# Designing a minibinder for a BON domain-containing protein

The surface this minibinder covers is mostly helical, with short stretches of strand and loop, and it mixes charged side chains with hydrophobic ones. It belongs to our target, a BON domain-containing protein from Betaproteobacteria.

Target sequence: MAAAEGDSMPVITITREMGTLGKDVAVGLSDALDIPVIYNEIVDHLADRMRVRKSHVIRLLDGKAGLLERLAADKTSLFVHSADEVIGMALQERGAVIRGWGASHLLRAVPHVVCVRVCSPFEVRKRRMLERLNTGNEAEIRTEIQQNDEAHAAIVRRHFGVEWTAPEHYDLVLNTERVSVGDCVAQVLALLRSPAFAETDQARRQLENLALAARVRAALLHAGETRDKKIHVTAEGGLVTLWGVKRSTEEKLIFVEVASAVEGVRDASYRSRLPEETPSRSA

Starting binder, 86 residues: SNKPLTESQQELFQATLKYLAENGFGKFARLLEEAKELRDRNASKEEKQKVVKEFNKEFEKFKDEIEDDSILDLVLAQIDLIEEDF

A model of the two together, with the target as the first chain:
Amino acid sequence: MAAAEGDSMPVITITREMGTLGKDVAVGLSDALDIPVIYNEIVDHLADRMRVRKSHVIRLLDGKAGLLERLAADKTSLFVHSADEVIGMALQERGAVIRGWGASHLLRAVPHVVCVRVCSPFEVRKRRMLERLNTGNEAEIRTEIQQNDEAHAAIVRRHFGVEWTAPEHYDLVLNTERVSVGDCVAQVLALLRSPAFAETDQARRQLENLALAARVRAALLHAGETRDKKIHVTAEGGLVTLWGVKRSTEEKLIFVEVASAVEGVRDASYRSRLPEETPSRSA
Amino acid sequence: SNKPLTESQQELFQATLKYLAENGFGKFARLLEEAKELRDRNASKEEKQKVVKEFNKEFEKFKDEIEDDSILDLVLAQIDLIEEDF
């Protein structure tokens, strides 16, 4: 039974840079809406790993160094893993504030998700970090901010194919130089009251369908015999369709068998398709 | 070779340790400082290995508990700085 009040169990993505107060905006939204903050760490870890390439000793800190290196080398694997995780998080609770690079891109097609970027001018970001650490070391703080920005931008460009700062990726861009955290929260809340972002039964079903499709695609990519970077997956109420290149009947059965083993799949079928168009399932 | 941290890098590292100690991460701050000291004096592999297990444990705890993601980003950068020659 869905929560009755407000028609909306909101999902908000927050994309932010070091020193922009994006975490504070996310916490403020969580408090105001009584929904959890969820953080997708994969892109942040990959950006940090691209900076740390030489020492085997501290790679033990991650415990996942081999997986992260494979994901960094395989553009499709990173995208598929991130989609499965982020869309799954969006379903896991009744509403969420999802922090993390790339979340807005992955959820952009979901009708009730509000995509927000929090920003500030570089010099404001620098001043905030100096104050937070109680240090006057402007040169080193500038360097760390610049390197962090460049590493994250490179990962997003390489693996998602976008310039993450472009305003068209967001429903709202909030500049915290002059706009307080409280005022930022108020603006997002006002936007959430728009019928355009209402979590209708259909919007929720679309998110559920996308989550199942993402989970099936991740399973296919993980299994060696069904690893296919060009396959598309669509789902409708547990009915899964795999859209791929022409294959023998035996090969198709292997794909269907892997897909059918995924939790939530009631039936799966394989269709040959011509172009790379994915059938639309949402508004 | 163990490239010395610049004076500026050293100052930022110390400010980071102070922040960690003041905000409930004192044990992690001590382990991070110990890792840097071992790196700076080019300590033996065996000496470094003694600290790595406990360092990793406290780092995972820090990642799970830290609420300020700008501080998390900075700490990762400080680890990156010392890891290059560790």
């Amino acid at each position: 039974m869905a929560a009755a009040e407000g028609d909306s169990m909101p999902v908000i993505t927050i994309t932010r840079e070091m020193g922009t107060l994006g975490k504070d905006v996310a916490v403020g939204l969580s408090d105001a809406l009584d929904i959890p903050v969820i953080y997708n760490e994969i892109v942040d870890h990959l950006a940090d790993r691209m900076r740390v390439r030489k020492s085997h000793v501290i790679r033990l800190l991650d415990g996942k160094a081999g997986l992260l290196e494979r994901l960094a080398a395989d553009k499709t694997s990173l995208f598929v893993h991130s989609a499965d995780e982020v869309i799954g998080m969006a379903l896991q609770e009744r509403g969420a504030v999802i922090r993390g690079w790339g979340a807005s891109h992955l959820l952009r097609a979901v009708p009730h998700v509000v995509c927000v970027r929090v920003c500030s001018p570089f010099e404001v970001r620098k001043r905030r970090m100096l104050e937070r650490l109680n240090t006057g070391n402007e040169a080193e703080i500038r360097t760390e901010i610049q390197q962090n920005d460049e590493a994250h931008a490179a990962i997003v460009r390489r693996h998602f194919g976008v310039e993450w700062t472009a305003p068209e990726h967001y429903d709202l861009v909030l500049n915290t130089e002059r706009v307080s955290v409280g005022d930022c929260v108020a603006q997002v809340l006002a936007l959430l009251r728009s019928p355009a972002f209402a979590e209708t039964d259909q919007a929720r079903r679309q998110l559920e369908n996308l989550a199942l499709a993402a989970r099936v695609r991740a399973a296919l990519l993980h299994a060696g015999e069904t690893r296919d970077k060009k396959i598309h997956v669509t789902a409708e109420g547990g009915l899964v369709t795999l859209w791929g290149v022409k294959r023998s009947t035996e090969e198709k059965l292997i794909f269907v068998e892997v897909a059918s083993a995924v939790e939530g799949v009631r039936d799966a079928s394989y269709r040959s398709r011509l172009p790379e168009e994915t059938p639309s399932r949402s508004a | 070779s163990n490239k010395p941290l610049t004076e500026s890098q050293q100052e930022l590292f110390q400010a980071t340790l102070k922040y960690l100690a003041e905000n409930g991460f004192g044990k992690f701050a001590r382990l991070l400082e110990e890792a840097k000291e071992l790196r700076d004096r080019n300590a033996s592999k065996e000496e470094k290995q003694k600290v790595v297990k406990e360092f990793n444990k406290e780092f995972e705890k820090f990642k799970d508990e830290i609420e300020d993601d700008s501080i998390l980003d900075l700490v990762l950068a400080q680890i990156d700085l010392i890891e290059e020659d560790f």

All structures and binding outcomes here are computed predictions, not measurements. Every substitution is in the binder, and each mutant is made from and compared with the parent sequence, the best design so far.

## Helices 3 and 4

Is binding enhanced by glutamate in place of Asp80?

Prediction: No, it is essentially unaltered. Asp80, in helix 4, rests against target Arg51 and Val52, whereas the longer glutamate only grazes target His45 and Arg49. The original contacts appear dispensable in this arrangement, and the parent sequence stays.

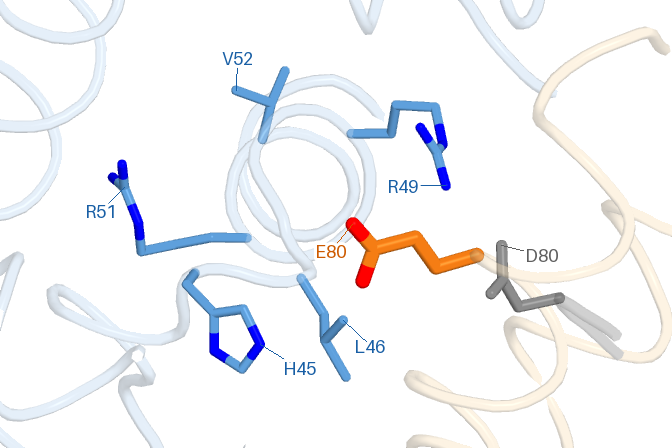
Glutamate (orange) in place of Asp80 (gray), with target residues including His45, Arg49, Arg51 and Val52 in blue. Each close-up shows one of several predicted models, with close polar atoms joined by dashes; some don't hold up in repeat predictions, and the text doesn't count them.

Would passing over phenylalanine in place of both Lys63 and Leu72 mean missing a better binder?

Prediction: No, this mutant binds about the same. Neither Lys63 in helix 3 nor Leu72 in helix 4 has a lasting contact with the target. Both new rings reach target Ile42 as the binder shifts, but contacts elsewhere come and go, perhaps offsetting the added packing. The pair is not kept.

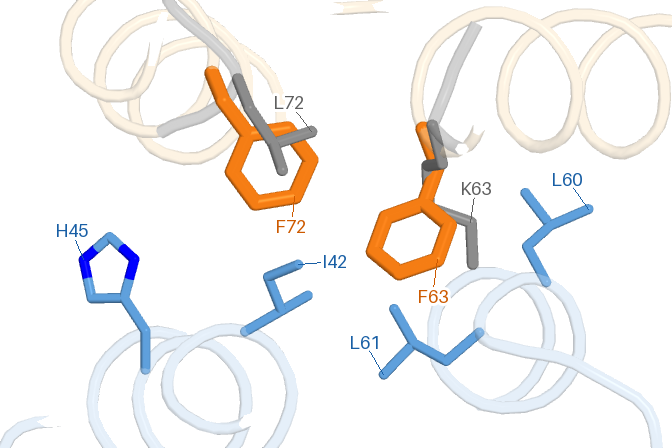
Phenylalanine in place of Lys63 and Leu72, with target Ile42, His45, Leu60 and Leu61.

## The loop before helix 4, and helix 1

Is leucine in place of Asp68 deleterious to binding?

Prediction: Yes, severely. This loop aspartate lies against target Arg132 and forms a salt bridge with it. The mutant cannot be placed reliably on the target, so its contacts are unknown, but losing the charge pair is a likely cause. Asp68 stays.

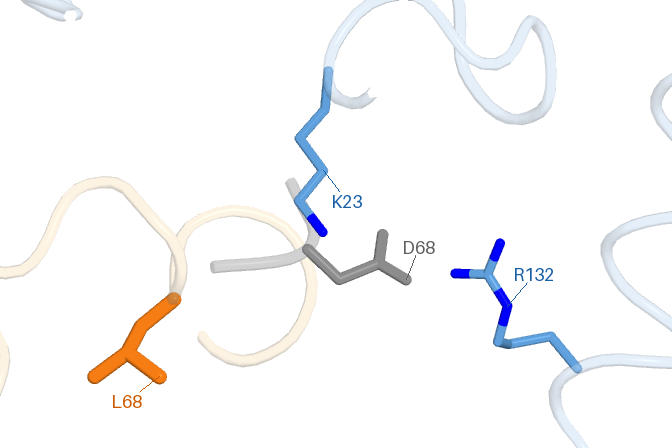
Leucine in place of Asp68, overlaid on the parent's pose, with target Lys23 and Arg132.

Could proline in place of Gln9 cost the binder some of its grip?

Prediction: Yes, the grip loosens greatly. Gln9 in helix 1 touches target Glu140, while the mutant has no dependable bound position. Proline lacks the backbone NH used in helical hydrogen bonds, so it may disturb the helix as well as remove a contact. We keep glutamine.

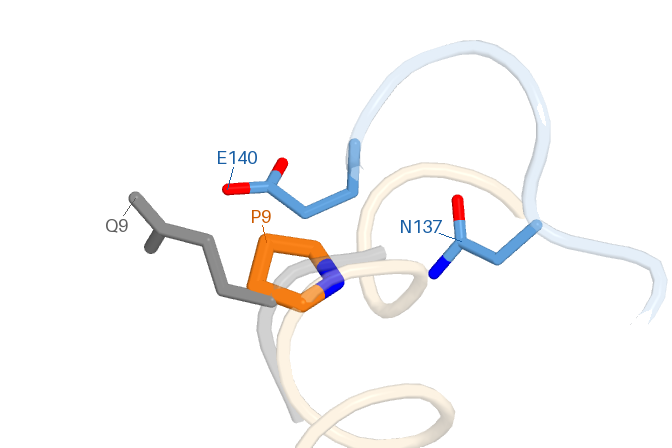
Proline in place of Gln9, overlaid on the parent's pose, with target Asn137 and Glu140.

## Helix 4 and its neighbors

Does aspartate in place of Ser70 enhance binding?

Prediction: Yes, greatly. Ser70, near the start of helix 4, sits against target Met18 and Met129 and hydrogen-bonds to the backbone of target Gly19. Aspartate preserves all of this and adds salt bridges to target Arg16 and Arg132. A short acid apparently suits the space between these positive charges well enough to outweigh some packing lost elsewhere. This mutant becomes the parent sequence.

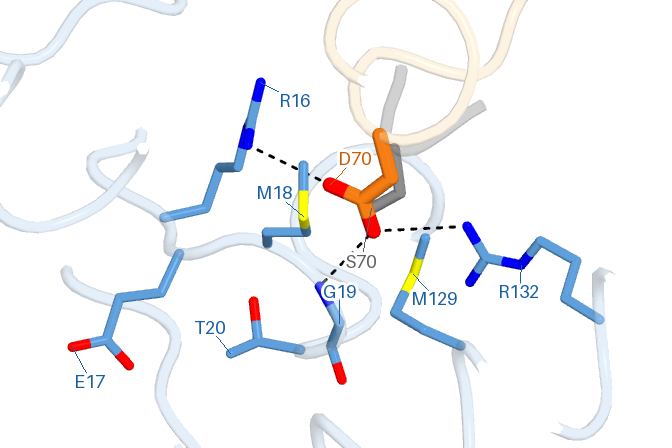
Aspartate in place of Ser70, with target Arg16, Met18, Gly19, Met129 and Arg132.

Suppose we skip the mutant with tyrosine in place of Lys63 and phenylalanine in place of Ala77. Do we miss a better binder?

Prediction: No, it binds about the same. In a shifted pose, the previously unengaged position 63 meets target Leu46. Ala77 in helix 4 only brushes target Glu144, while phenylalanine lies against target Arg49, Glu144 and Gln147. More contact need not mean better predicted binding, and neither substitution is carried forward.

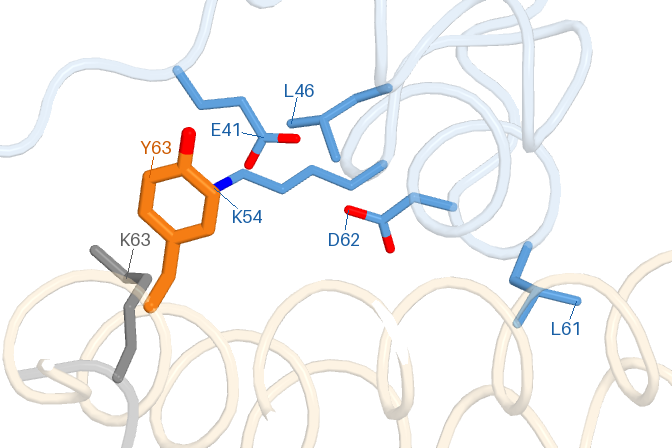
Tyrosine in place of Lys63, with target Glu41, Leu46, Lys54, Leu61 and Asp62.

## Helices 1 and 4

Is asparagine in place of Leu12 deleterious?

Prediction: Yes, binding weakens. Leu12 in helix 1 nestles against target Glu140 and Ile141, and asparagine retains only the glutamate contact. The polar amide is probably a poor replacement for a hydrocarbon beside isoleucine, even though binder Leu74 gains some packing. Leucine stays.

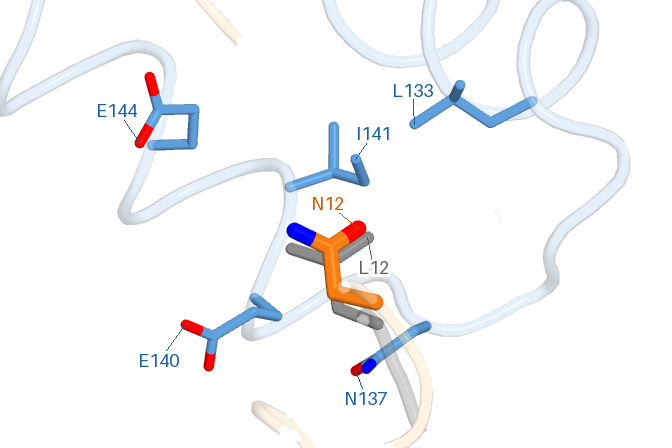
Asparagine in place of Leu12, with target Leu133, Asn137, Glu140, Ile141 and Glu144.

Could glutamate in place of Asp70 cost the binder some grip?

Prediction: Yes, the grip loosens. Glutamate still engages target Met18, Gly19 and Arg132, but loses the salt bridge to target Arg16 and the contact with target Met129, and the binder shifts. Since the charge is unchanged, the extra methylene probably spoils the fit between the arginines. Asp70 remains.

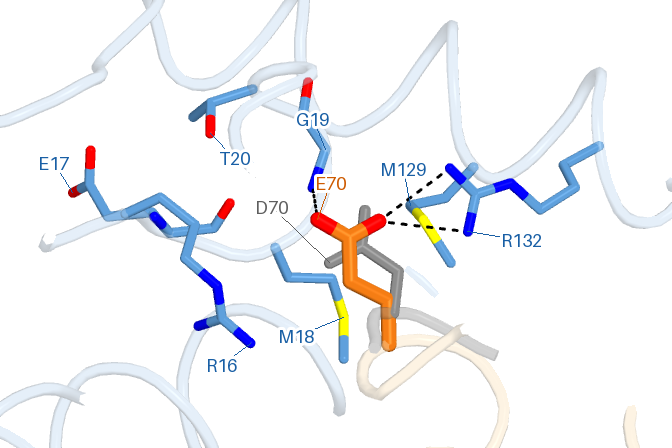
Glutamate in place of Asp70, with target Arg16, Met18, Gly19, Met129 and Arg132.

Is binding enhanced by isoleucine in place of Ser8?

Prediction: No, it is greatly diminished. Ser8 in helix 1 touches target Glu140 and hydrogen-bonds to target Asn137 through both backbone and side chain. Isoleucine touches both residues and keeps the backbone bond, but has no hydroxyl, and the pose moves. The missing hydrogen bond, the branched bulk or both may be responsible. We keep serine.

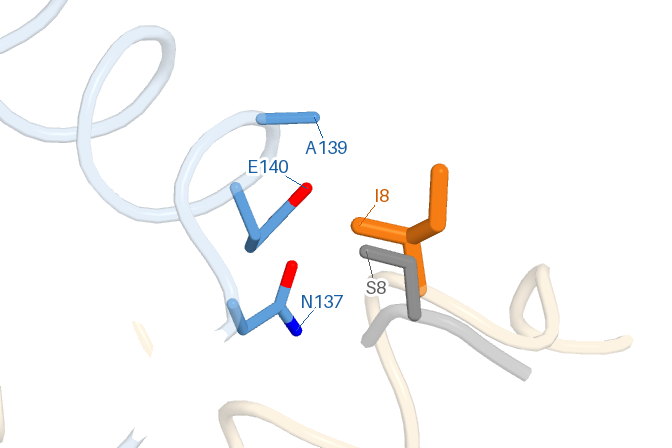
Isoleucine in place of Ser8, with target Asn137, Ala139 and Glu140.

Would leaving out lysine in place of Leu12 mean missing a better binder?

Prediction: No, binding declines sharply. Lysine might seem a partner for nearby target Glu140, yet no trustworthy bound arrangement emerges. Leucine also covers target Ile141, and burying a charge against that hydrophobic side chain is probably costly. The parent sequence stands.

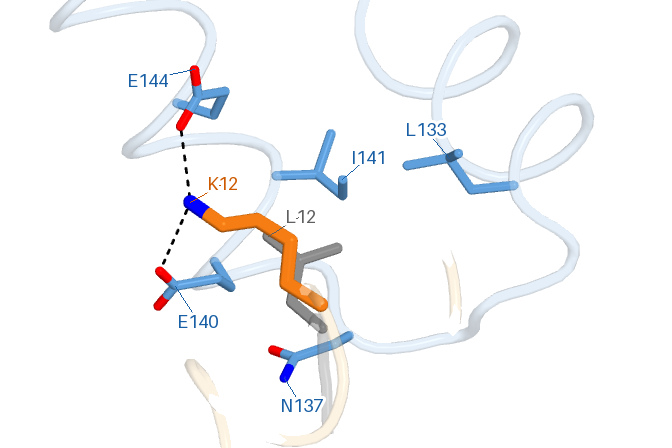
Lysine in place of Leu12, with target Leu133, Glu140, Ile141 and Glu144.

Is phenylalanine in place of Leu12 deleterious?

Prediction: No, it is about neutral. The ring keeps leucine's contacts with target Glu140 and Ile141 and, as the binder adjusts, also reaches target Leu133, Asn137 and Glu144. This suggests that hydrophobic character matters here, while extra size is merely tolerated. Leu12 is retained.

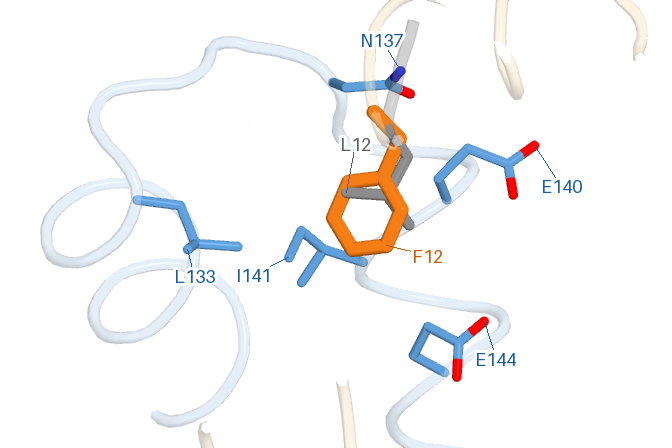
Phenylalanine in place of Leu12, with target Leu133, Asn137, Glu140, Ile141 and Glu144.

## The C-terminal loop and helix 1

Could lysine in place of Glu83 loosen the binder's hold?

Prediction: No, the hold stays much as before. In the current parent sequence, this loop glutamate only skims target His56; lysine leans on target Val57 in a shifted pose. Tolerance of a charge reversal suggests that the position contributes little. We continue with Glu83.

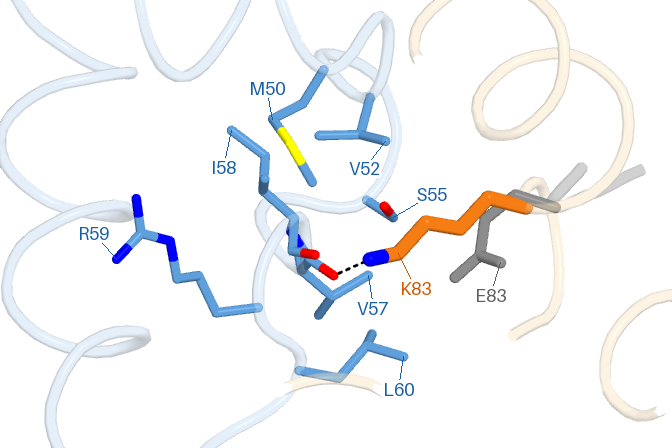
Lysine in place of Glu83, with target Met50, Ser55, Val57, Ile58 and Arg59.

Does aspartate in place of Leu12 enhance binding?

Prediction: No, it is severely diminished. Where leucine lies against target Glu140 and Ile141, aspartate would put a negative charge beside an acid and a hydrophobic group. The mutant's placement is too uncertain to confirm this. Since lysine also fares badly, lost hydrophobic packing is a likelier common explanation than repulsion alone. Leucine stays again.

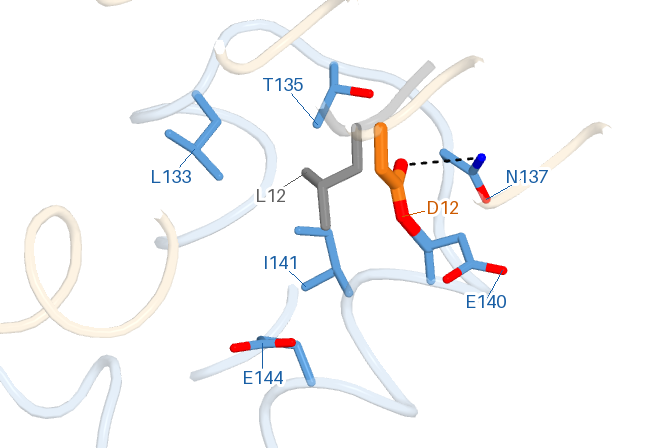
Aspartate in place of Leu12, with target Leu133, Thr135, Glu140, Ile141 and Glu144.

## Across helices 2, 3 and 4

If we pass over glutamate in place of Arg30 together with phenylalanine in place of Lys63, do we miss a better binder?

Prediction: Yes, this mutant binds better, and it becomes the parent sequence. Position 30 in helix 2 has no persistent target contact with either side chain. Lys63 has none either, but Phe63 settles among target Tyr39, Asn40, Val43, Lys54 and Ile58, which offer a ring ample nonpolar surface. The binder shifts: its Phe59 gains target Ser55 and Ile58, its Glu60 hydrogen-bonds to the backbone of target Ser55, and its Tyr19 leaves target Arg132.

The new packing is a plausible contributor, but neither substitution is tested alone. Earlier rings at position 63 came with different companions, met other target residues and brought no predicted gain, so the credit belongs to the pair.

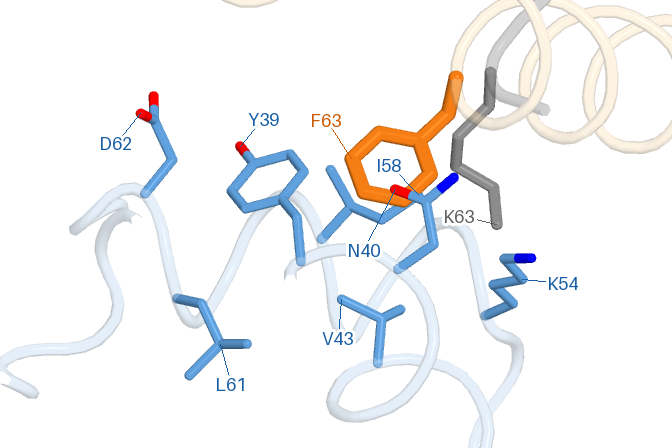
Phenylalanine in place of Lys63, with target Tyr39, Asn40, Val43, Lys54 and Ile58.

Is phenylalanine in place of Leu72, combined with glutamate in place of Asp80, deleterious?

Prediction: Yes, binding weakens. In the parent's new pose, Leu72 touches target Tyr39 and Asp80 touches target Lys64. Neither replacement holds a contact, and as the binder moves, its Phe59 and Glu60 lose packing too. Both substitutions appeared in neutral mutants earlier, so their effect may depend on the pose or on each other. We cannot divide the blame, and we keep neither.

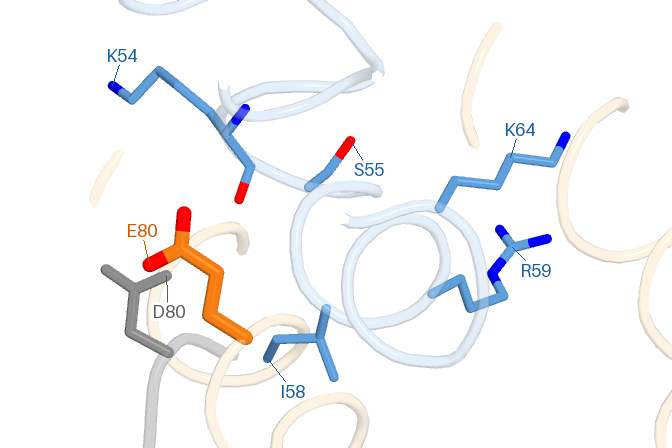
Glutamate in place of Asp80, with target Lys54, Ser55, Ile58, Arg59 and Lys64.

Could methionine in place of Asp64, together with leucine in place of Asp68, cost some grip?

Prediction: Yes, a great deal. Asp64 in helix 3 forms a salt bridge with target Lys54, despite lying near target Asp44, and Asp68 pairs with target Arg132. The uncharged replacements can form neither bridge, and the mutant finds no reliable position. Leucine at 68 was already very damaging alone, so methionine's share is unknown. Both aspartates stay.

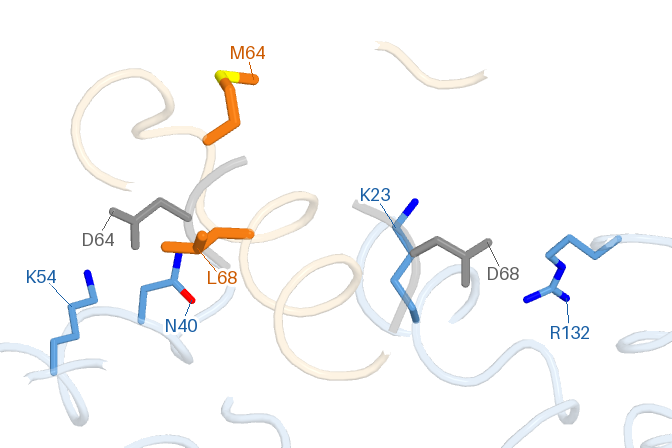
Methionine in place of Asp64 and leucine in place of Asp68, overlaid on the parent's pose, with target Lys23, Asn40, Lys54 and Arg132.

## The whole interface

The best design carries glutamate in place of Arg30, phenylalanine in place of Lys63 and aspartate in place of Ser70. It is predicted to bind far better than the starting binder, with a confidently modelled interface.

Final sequence: SNKPLTESQQELFQATLKYLAENGFGKFAELLEEAKELRDRNASKEEKQKVVKEFNKEFEKFFDEIEDDDILDLVLAQIDLIEEDF

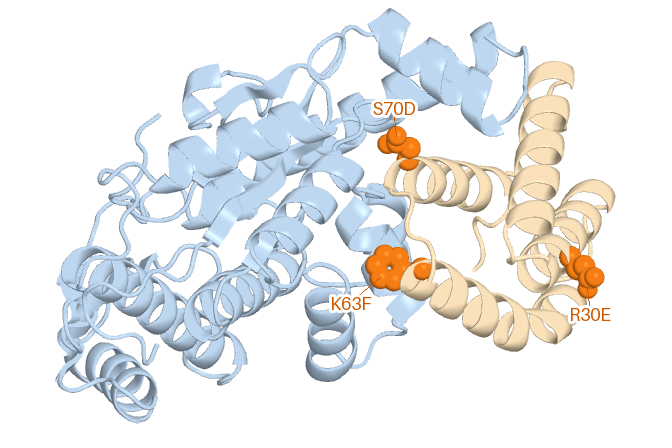
The final complex, with the target pale blue, the binder pale orange and the substituted Glu30, Phe63 and Asp70 as orange spheres.

What does this target want from a binder? The predictions favor an acidic cluster where the binder's loop enters helix 4. Asp68 pairs with target Arg132, and Asp70 bridges target Arg16 and Arg132, faring better than either serine or glutamate. Binder Asp69 and Asp73 also form salt bridges, though neither is tested by substitution.

In helix 1, they favor a small hydrogen-bonding serine at position 8 and a hydrophobic leucine or phenylalanine at position 12, against target Ile141. In helix 3, they favor Phe63 beside target Tyr39, Val43 and Ile58, with the gain seen only alongside binder Glu30.

They argue against proline at binder position 9, polar or charged side chains at 12, leucine for the acid at 68, and enlarging Leu72 and Asp80 together in the final pose. Overall, they favor matching charge, length and polarity to each patch of the target over simply adding bulk.